Mutational analysis of a minibinder against an SMI1/KNR4 family protein

The target is an SMI1/KNR4 family protein from Bacillota.

Target sequence: MGKIKELKERYLNLQPSDGVDNEVLANIQKTLNVKLPEDFYEIASFYSGGYLGGISNYSFSSNDDETNIINETIRLRNTVNLPLRYIVLSEPPESIIVMDTENIPSIMWCDAIEVTKLNDKSFISKPDEWDNYSDYFAQLIEDEEEDF

Starting binder sequence: RLRRELREILRQMQEVWERFPLSFRRAMTELLASGYNPYDPELGPLYSAVDEEDFDRYMELRAEYYALRDELRR

All structures and binding effects described here are model predictions, and experiments might show otherwise.

The starting design is the initial template, meaning the best design so far, from which each mutant is made. The first mutant carries Glu30Met in the binder's second helix, where the glutamate forms a salt bridge with the target's Arg75 and rests against Thr79 and Val80. It ranks about the same, and the template is kept. Methionine retains only the Thr79 contact, which suggests that the salt bridge is dispensable when a long side chain takes its place.

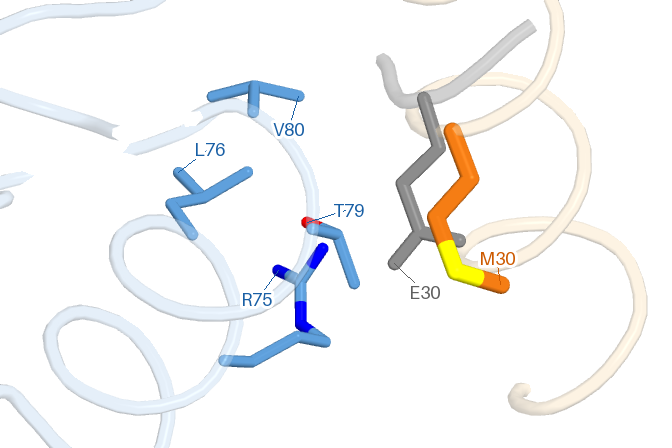
Glu30Met beside the target's Arg75, Thr79 and Val80, with the old side chain in gray, the new one in orange and target residues in blue. Dashes in these pictures mark polar contacts in a single prediction; the discussion ignores those that don't recur across predictions.

The next mutant combines Arg26Tyr, Thr29Asn and Glu30Asn in the second helix with Arg69Lys in the fourth. On the target, Arg26 pairs with Glu72, hydrogen-bonds to the Glu66 backbone and lies along Arg75; Thr29 bonds to Glu91, Glu30 pairs with Arg75, and Arg69 with Asp111. The mutant ranks far worse and is discarded. Asn29 and Lys69 preserve their predecessors' interactions, but Tyr26 touches only Arg75 and Asn30 only Thr79. Losing the arginine's links to an acidic patch is a plausible cause, though it is not isolated.

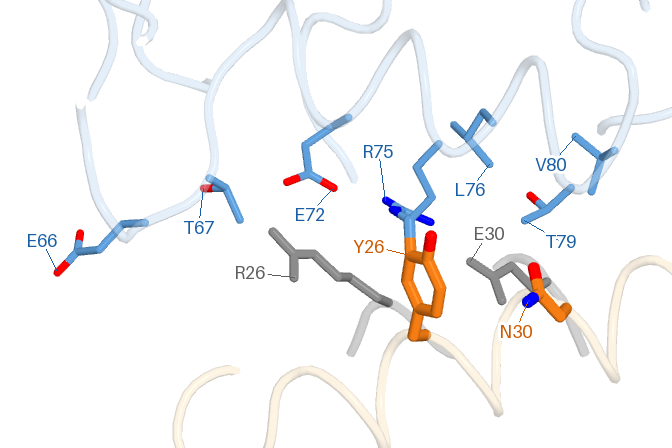
Arg26Tyr and Glu30Asn near the target's Glu66, Glu72, Arg75 and Thr79.

Leu22Ile, Glu30Val and Leu32Ala all alter the second helix. Leu22 lies against the target's Glu66 and Thr67, Glu30 against Arg75, Thr79 and Val80, and Leu32 against Glu94, Ala112 and Ile113. This combination ranks worse and is dropped. Ile22 keeps only Thr67, Val30 keeps only Thr79, and Ala32 scarcely reaches Ile113. Reduced packing may be responsible, along with the weaker helix preference of β-branched residues.

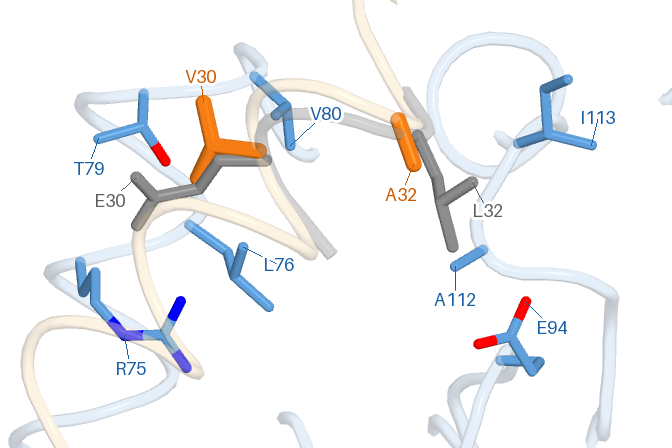
Glu30Val and Leu32Ala with the target's Arg75, Thr79, Glu94, Ala112 and Ile113.

Glu18Leu changes a first-helix residue that touches the target's Tyr51 and hydrogen-bonds to Ser56. The mutant ranks better and becomes the template. Leucine sits against both residues without the hydrogen bond. Since the target is acidic overall, removing a negative charge from the interface may be what helps.

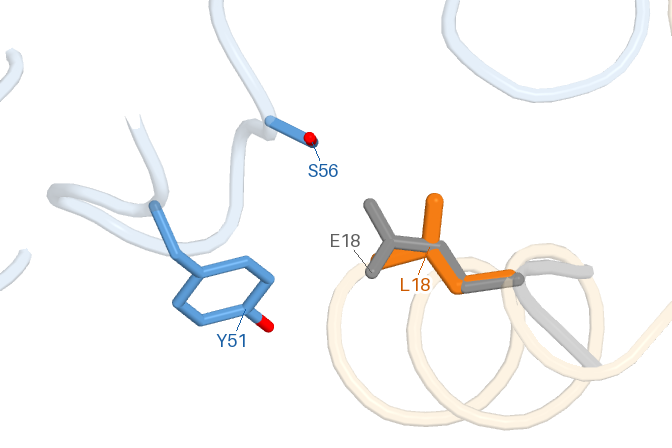
Glu18Leu next to the target's Tyr51 and Ser56.

Leu10Met, Leu18Gln, Met28Phe and Asn37Asp are then introduced together. In the first helix, Leu10 contacts the target's Trp109, and Leu18 contacts Tyr51 and Ser56; Met28 in the second helix and Asn37 in a loop have no stable partner. The ranking is better again, and all these mutations are carried forward. Met10 reaches Pro93 as well as Trp109, and Phe28 settles against Glu94, while Gln18 only grazes Ser56 and Asp37 stays clear. Fuller coverage of the target's Pro93–Glu94 loop may explain the gain, and leucine itself appears unnecessary at position 18.

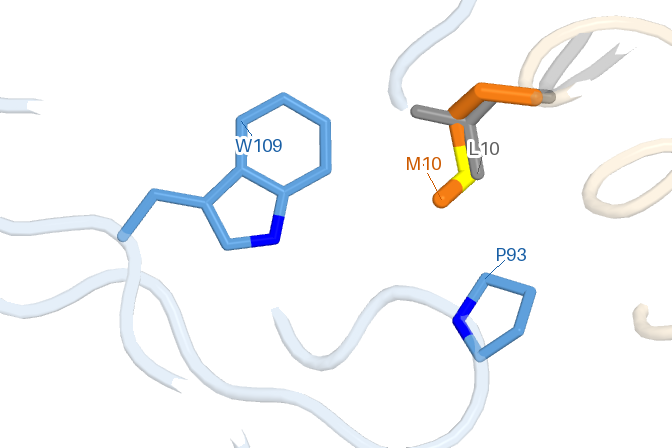
Leu10Met with the target's Pro93 and Trp109.

Another mutant carries Met13Ser, Leu22His, Ala33Met and Arg62Lys. Met13, in the first helix, touches the target's Pro93. In the second, Leu22 meets Glu66 and Thr67 and Ala33 meets Val80 and Val115, while Arg62 in the fourth forms a salt bridge with Glu94. The result ranks far worse, so the template stands. His22 gains a hydrogen bond to Glu72, and Met33 extends to Leu76, Ile96 and Ala112, but Ser13 hardly reaches Pro93 and Lys62 loses the salt bridge. These losses may outweigh the additions, or methionine may crowd a site suited to alanine.

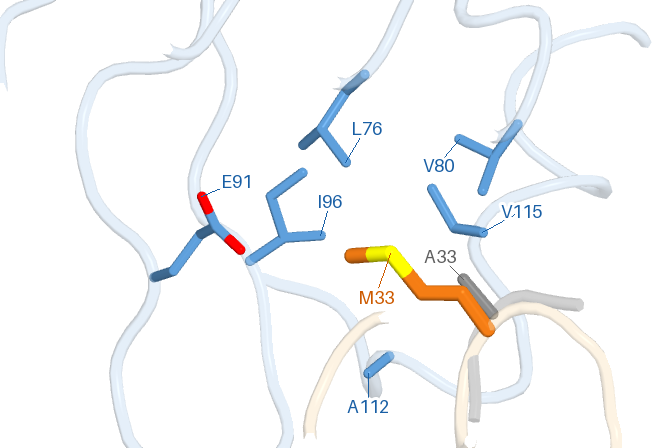
Ala33Met among the target's Leu76, Val80, Ile96, Ala112 and Val115.

Arg11Lys replaces a first-helix arginine that only brushes the target's Tyr51, Gly54 and Asp147. The ranking is essentially unchanged, and the mutation is not adopted. Lys11 forms a salt bridge with Asp147 while the binder's Arg7 loses its bridge to Glu146, so one ion pair may simply offset the other.

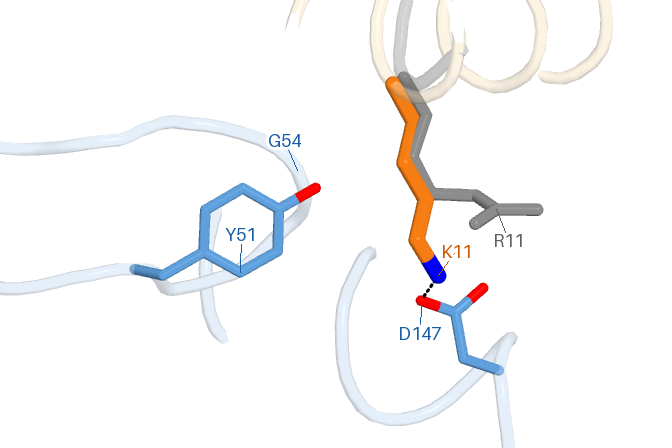
Arg11Lys near the target's Tyr51, Gly54 and Asp147.

Arg73Val, at the end of the fourth helix, replaces a residue that hydrogen-bonds to the target's Ser125 and the Lys126 backbone. This mutant ranks level with the template, which is retained. Valine makes no lasting contact, implying that these peripheral bonds add little to predicted binding.

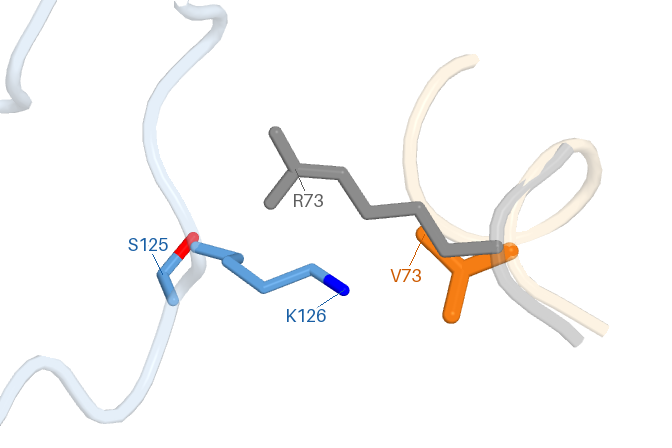
Arg73Val beside the target's Ser125 and Lys126.

Glu30Leu, Tyr39Leu and Tyr58Met come next. Glu30 still meets the target's Arg75, Thr79 and Val80, and the loop residue Tyr39 skims Glu94. Tyr58, in the fourth helix, lies against Pro93 and Glu94 and hydrogen-bonds to the latter. Together they rank worse and are set aside. Leu30 and Met58 make only faint contact, Leu39 makes none, and the binder's Ala33 comes away from Val80 and Val115. Looser packing at both the loop and the valines is a likely explanation.

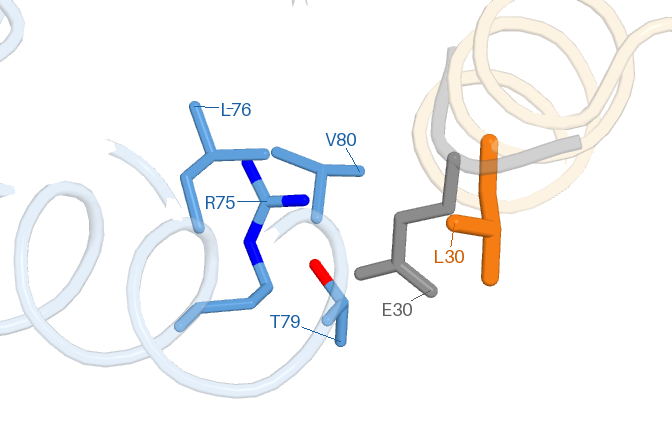
Glu30Leu with the target's Arg75, Thr79 and Val80.

Glu15Asp shortens a first-helix side chain that has no stable contact with the target. The ranking holds steady, and the template stays. Asp15 just grazes the target's Tyr51, as fits a marginal position where the charge is conserved.

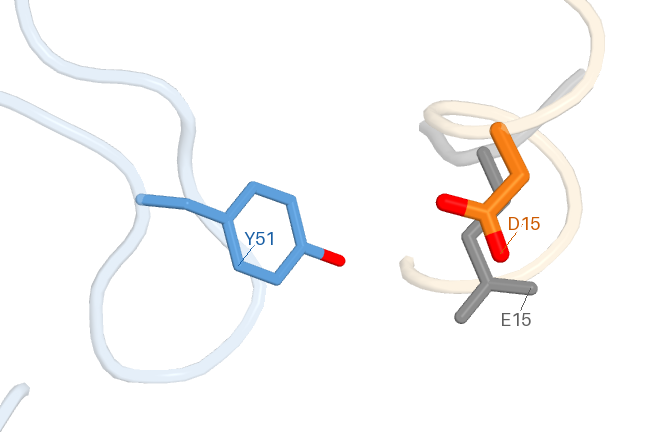
Glu15Asp near the target's Tyr51.

Arg7Lys, Met10Tyr and Gln14Asn all fall in the first helix. Arg7 forms salt bridges with the target's Asp143 and Glu146, Met10 contacts Pro93 and Trp109, and Gln14 lies loosely near Tyr51, Gly54, Ser56, Pro92 and Pro93. This mutant ranks better and takes over as the template. Tyr10 fits against Pro92, Pro93 and Trp109, hydrogen-bonding to Ser95 and the Pro93 backbone. Asn14 bonds to the Gly54 backbone and touches Pro93, whereas Lys7 gives up the salt bridges. The binder's Tyr66 also engages Glu94. A closer fit around the proline loop may be the benefit, but no single mutation can be credited.

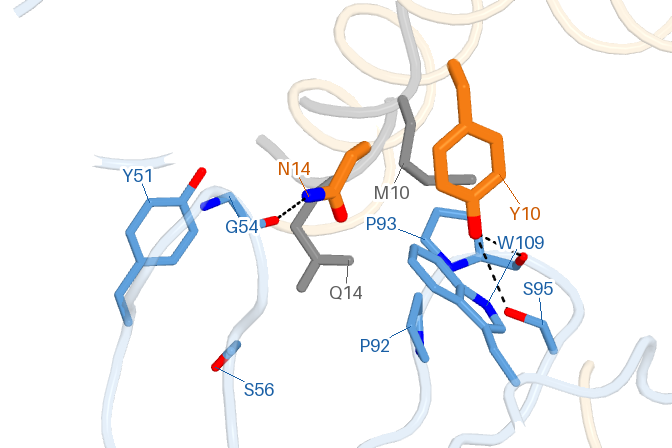
Met10Tyr and Gln14Asn with the target's Gly54, Pro92, Pro93, Ser95 and Trp109.

Asn14Glu is then combined with Phe55Leu, Arg73Asn and Arg74Gln. Asn14 contacts the target's Gly54 and Pro93, and Arg73 bonds to Ser125; Phe55 in the fourth helix and the terminal Arg74 have no steady partner. There is no appreciable change in rank, and the template is kept. Glu14 stays on Pro93 without the Gly54 bond, and the other new residues make no stable contact. The lost bonds may be minor, or offset by new ones from the binder's Arg11 to Asp147 and Trp17 to the Glu91 backbone.

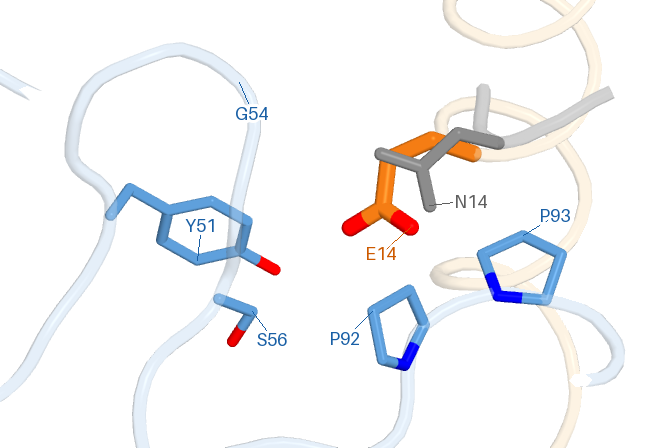
Asn14Glu near the target's Gly54, Pro92 and Pro93.

The following mutant carries Met13Phe, Glu30Ser, Tyr58Met and Tyr66Ser. Met13 now only skims the target's Pro93 and Glu94, Glu30 pairs with Arg75, and both fourth-helix tyrosines lie against Glu94 and hydrogen-bond to it. It ranks far worse and is rejected. Phe13 contacts Pro93 and Ser30 bonds to Arg75, but neither Met58 nor Ser66 bonds to Glu94. The binder shifts on the target, and its Tyr10 loses both its hydrogen bonds and its contact with Trp109. Removing the tyrosines together may deprive the interface of an anchor.

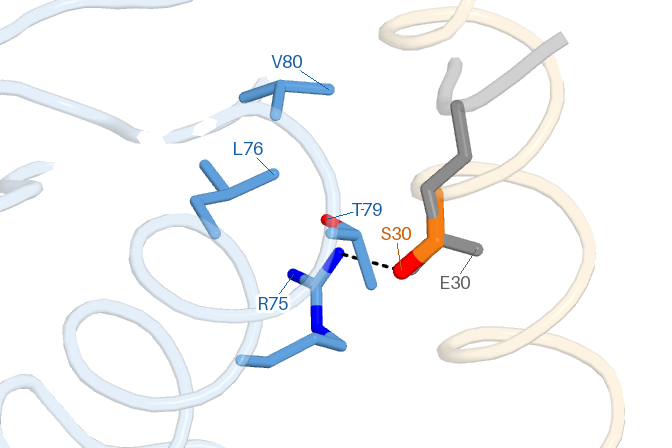
Glu30Ser with the target's Arg75, Thr79 and Val80.

Phe28Met, Tyr66His and Arg73Trp alter two residues that rest on the target's Glu94, Tyr66 also bonding to it, and one that bonds to Ser125. Here the ranking is far worse, and the template remains. Met28 still touches Glu94, His66 keeps the hydrogen bond but not the packing, and Trp73 leans on Ser125. Elsewhere, the binder's Tyr58 loses its bond to Glu94, and Ala33 leaves Val115. Weaker aromatic enclosure of Glu94 may contribute, although the contacts do not fully explain so large a drop.

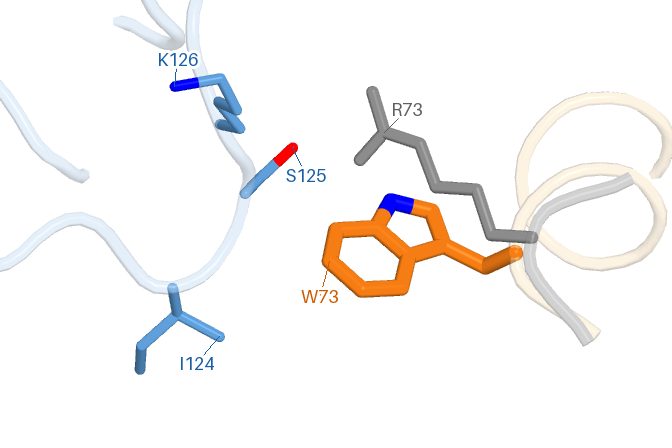
Arg73Trp beside the target's Ile124, Ser125 and Lys126.

Tyr10Met, on its own, replaces the tyrosine that contacts the target's Pro92, Pro93 and Trp109 and bonds to Ser95 and the Pro93 backbone. The two designs rank about equally, so tyrosine stays. Methionine keeps Pro93 and Trp109 without the hydrogen bonds, and the binder's Tyr66 disengages from Glu94. Nonpolar coverage therefore seems sufficient at position 10, and Tyr10 alone is unlikely to account for the earlier gain.

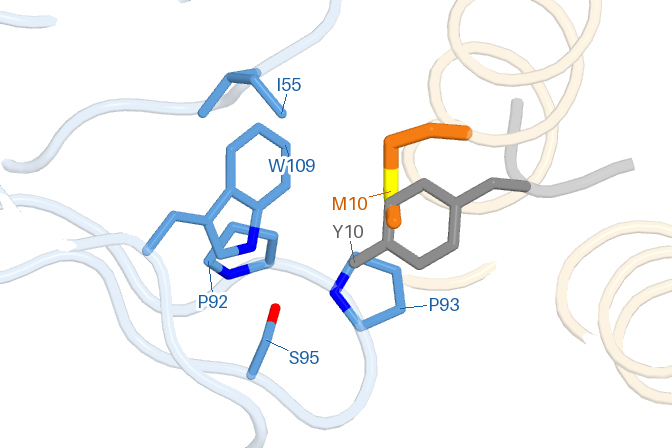
Tyr10Met with the target's Pro92, Pro93, Ser95 and Trp109.

In the mutant bearing Leu22Glu, Ala33Gly, Arg62Lys and Arg73Tyr, the original residues contact, respectively, the target's Thr67, Val80 and Val115, Glu94, and Ser125. It ranks far worse and is not kept. Lys62 preserves the salt bridge this time, and Tyr73 has no stable contact. Glu22 places a negative charge beside the target's Glu66, and Gly33 makes only glancing contact with the valines. Charge repulsion and the loss of a well-placed methyl group are both plausible causes.

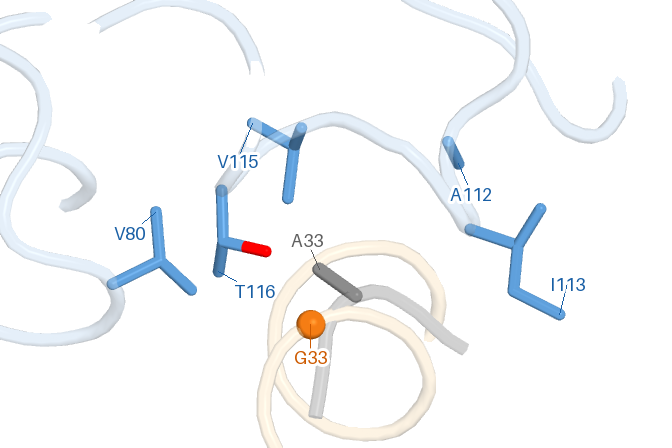
Ala33Gly near the target's Val80, Ala112, Val115 and Thr116.

Ala33Gly is also tested with Tyr66Ile and Arg69Gln. Ala33 sits against the target's Val80 and Val115, Tyr66 bonds to Glu94, and Arg69 pairs with Asp111. This mutant, too, ranks far worse, leaving the template unchanged. Ile66 and Gln69 lose their partners, and glycine again makes little contact. Glycine may also destabilize the second helix, but its effect cannot be separated from the losses in the fourth.

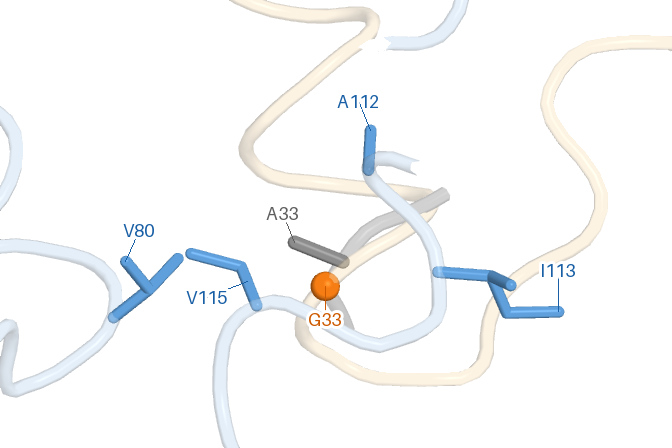
Ala33Gly with the target's Val80, Ala112, Ile113 and Val115.

The best design overall is the template established by Arg7Lys, Met10Tyr and Gln14Asn. It ranks far better than the starting design and has a confidently predicted interface. Its net changes from the start are Arg7Lys, Leu10Tyr, Gln14Asn, Glu18Gln, Met28Phe and Asn37Asp.

Final binder sequence: RLRRELKEIYRQMNEVWQRFPLSFRRAFTELLASGYDPYDPELGPLYSAVDEEDFDRYMELRAEYYALRDELRR

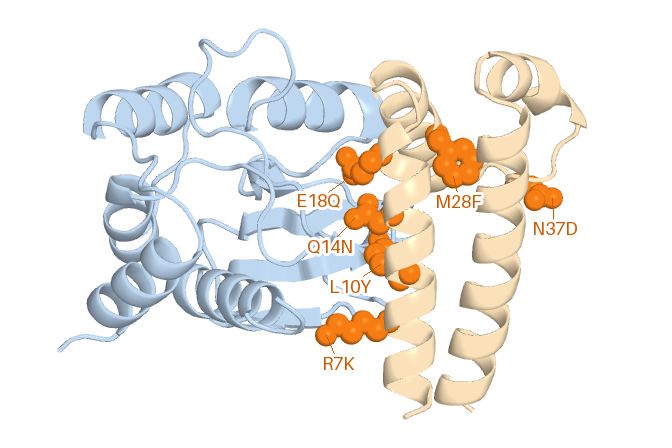
The final complex, with the target in pale blue, the binder in pale orange and side chains that differ from the start as orange spheres.

The predictions favor a binder that encloses the target's loop from Pro92 to Glu94. Tyrosine or methionine at binder position 10 covers Pro93 and Trp109, with Asn14 and Trp17 alongside, while Phe28, Leu32, Tyr58, Arg62 and Tyr66 surround Glu94 with packing, hydrogen bonds and positive charge. They also favor a small alanine at 33 against the target's Val80 and Val115, a long glutamate or methionine at 30 against Thr79, and an uncharged residue at 18. Arg26 and a basic residue at 69 complement the target's Glu72 and Asp111, whereas positions 11, 15 and 73 tolerate at least some substitution.

The changes to avoid are inferred from combined mutations and are individually less certain. The predictions disfavor glycine or a bulky residue at 33, an acid at 22, a shortened side chain at 32, loss of Arg26, and replacement of the tyrosines at 58 and 66.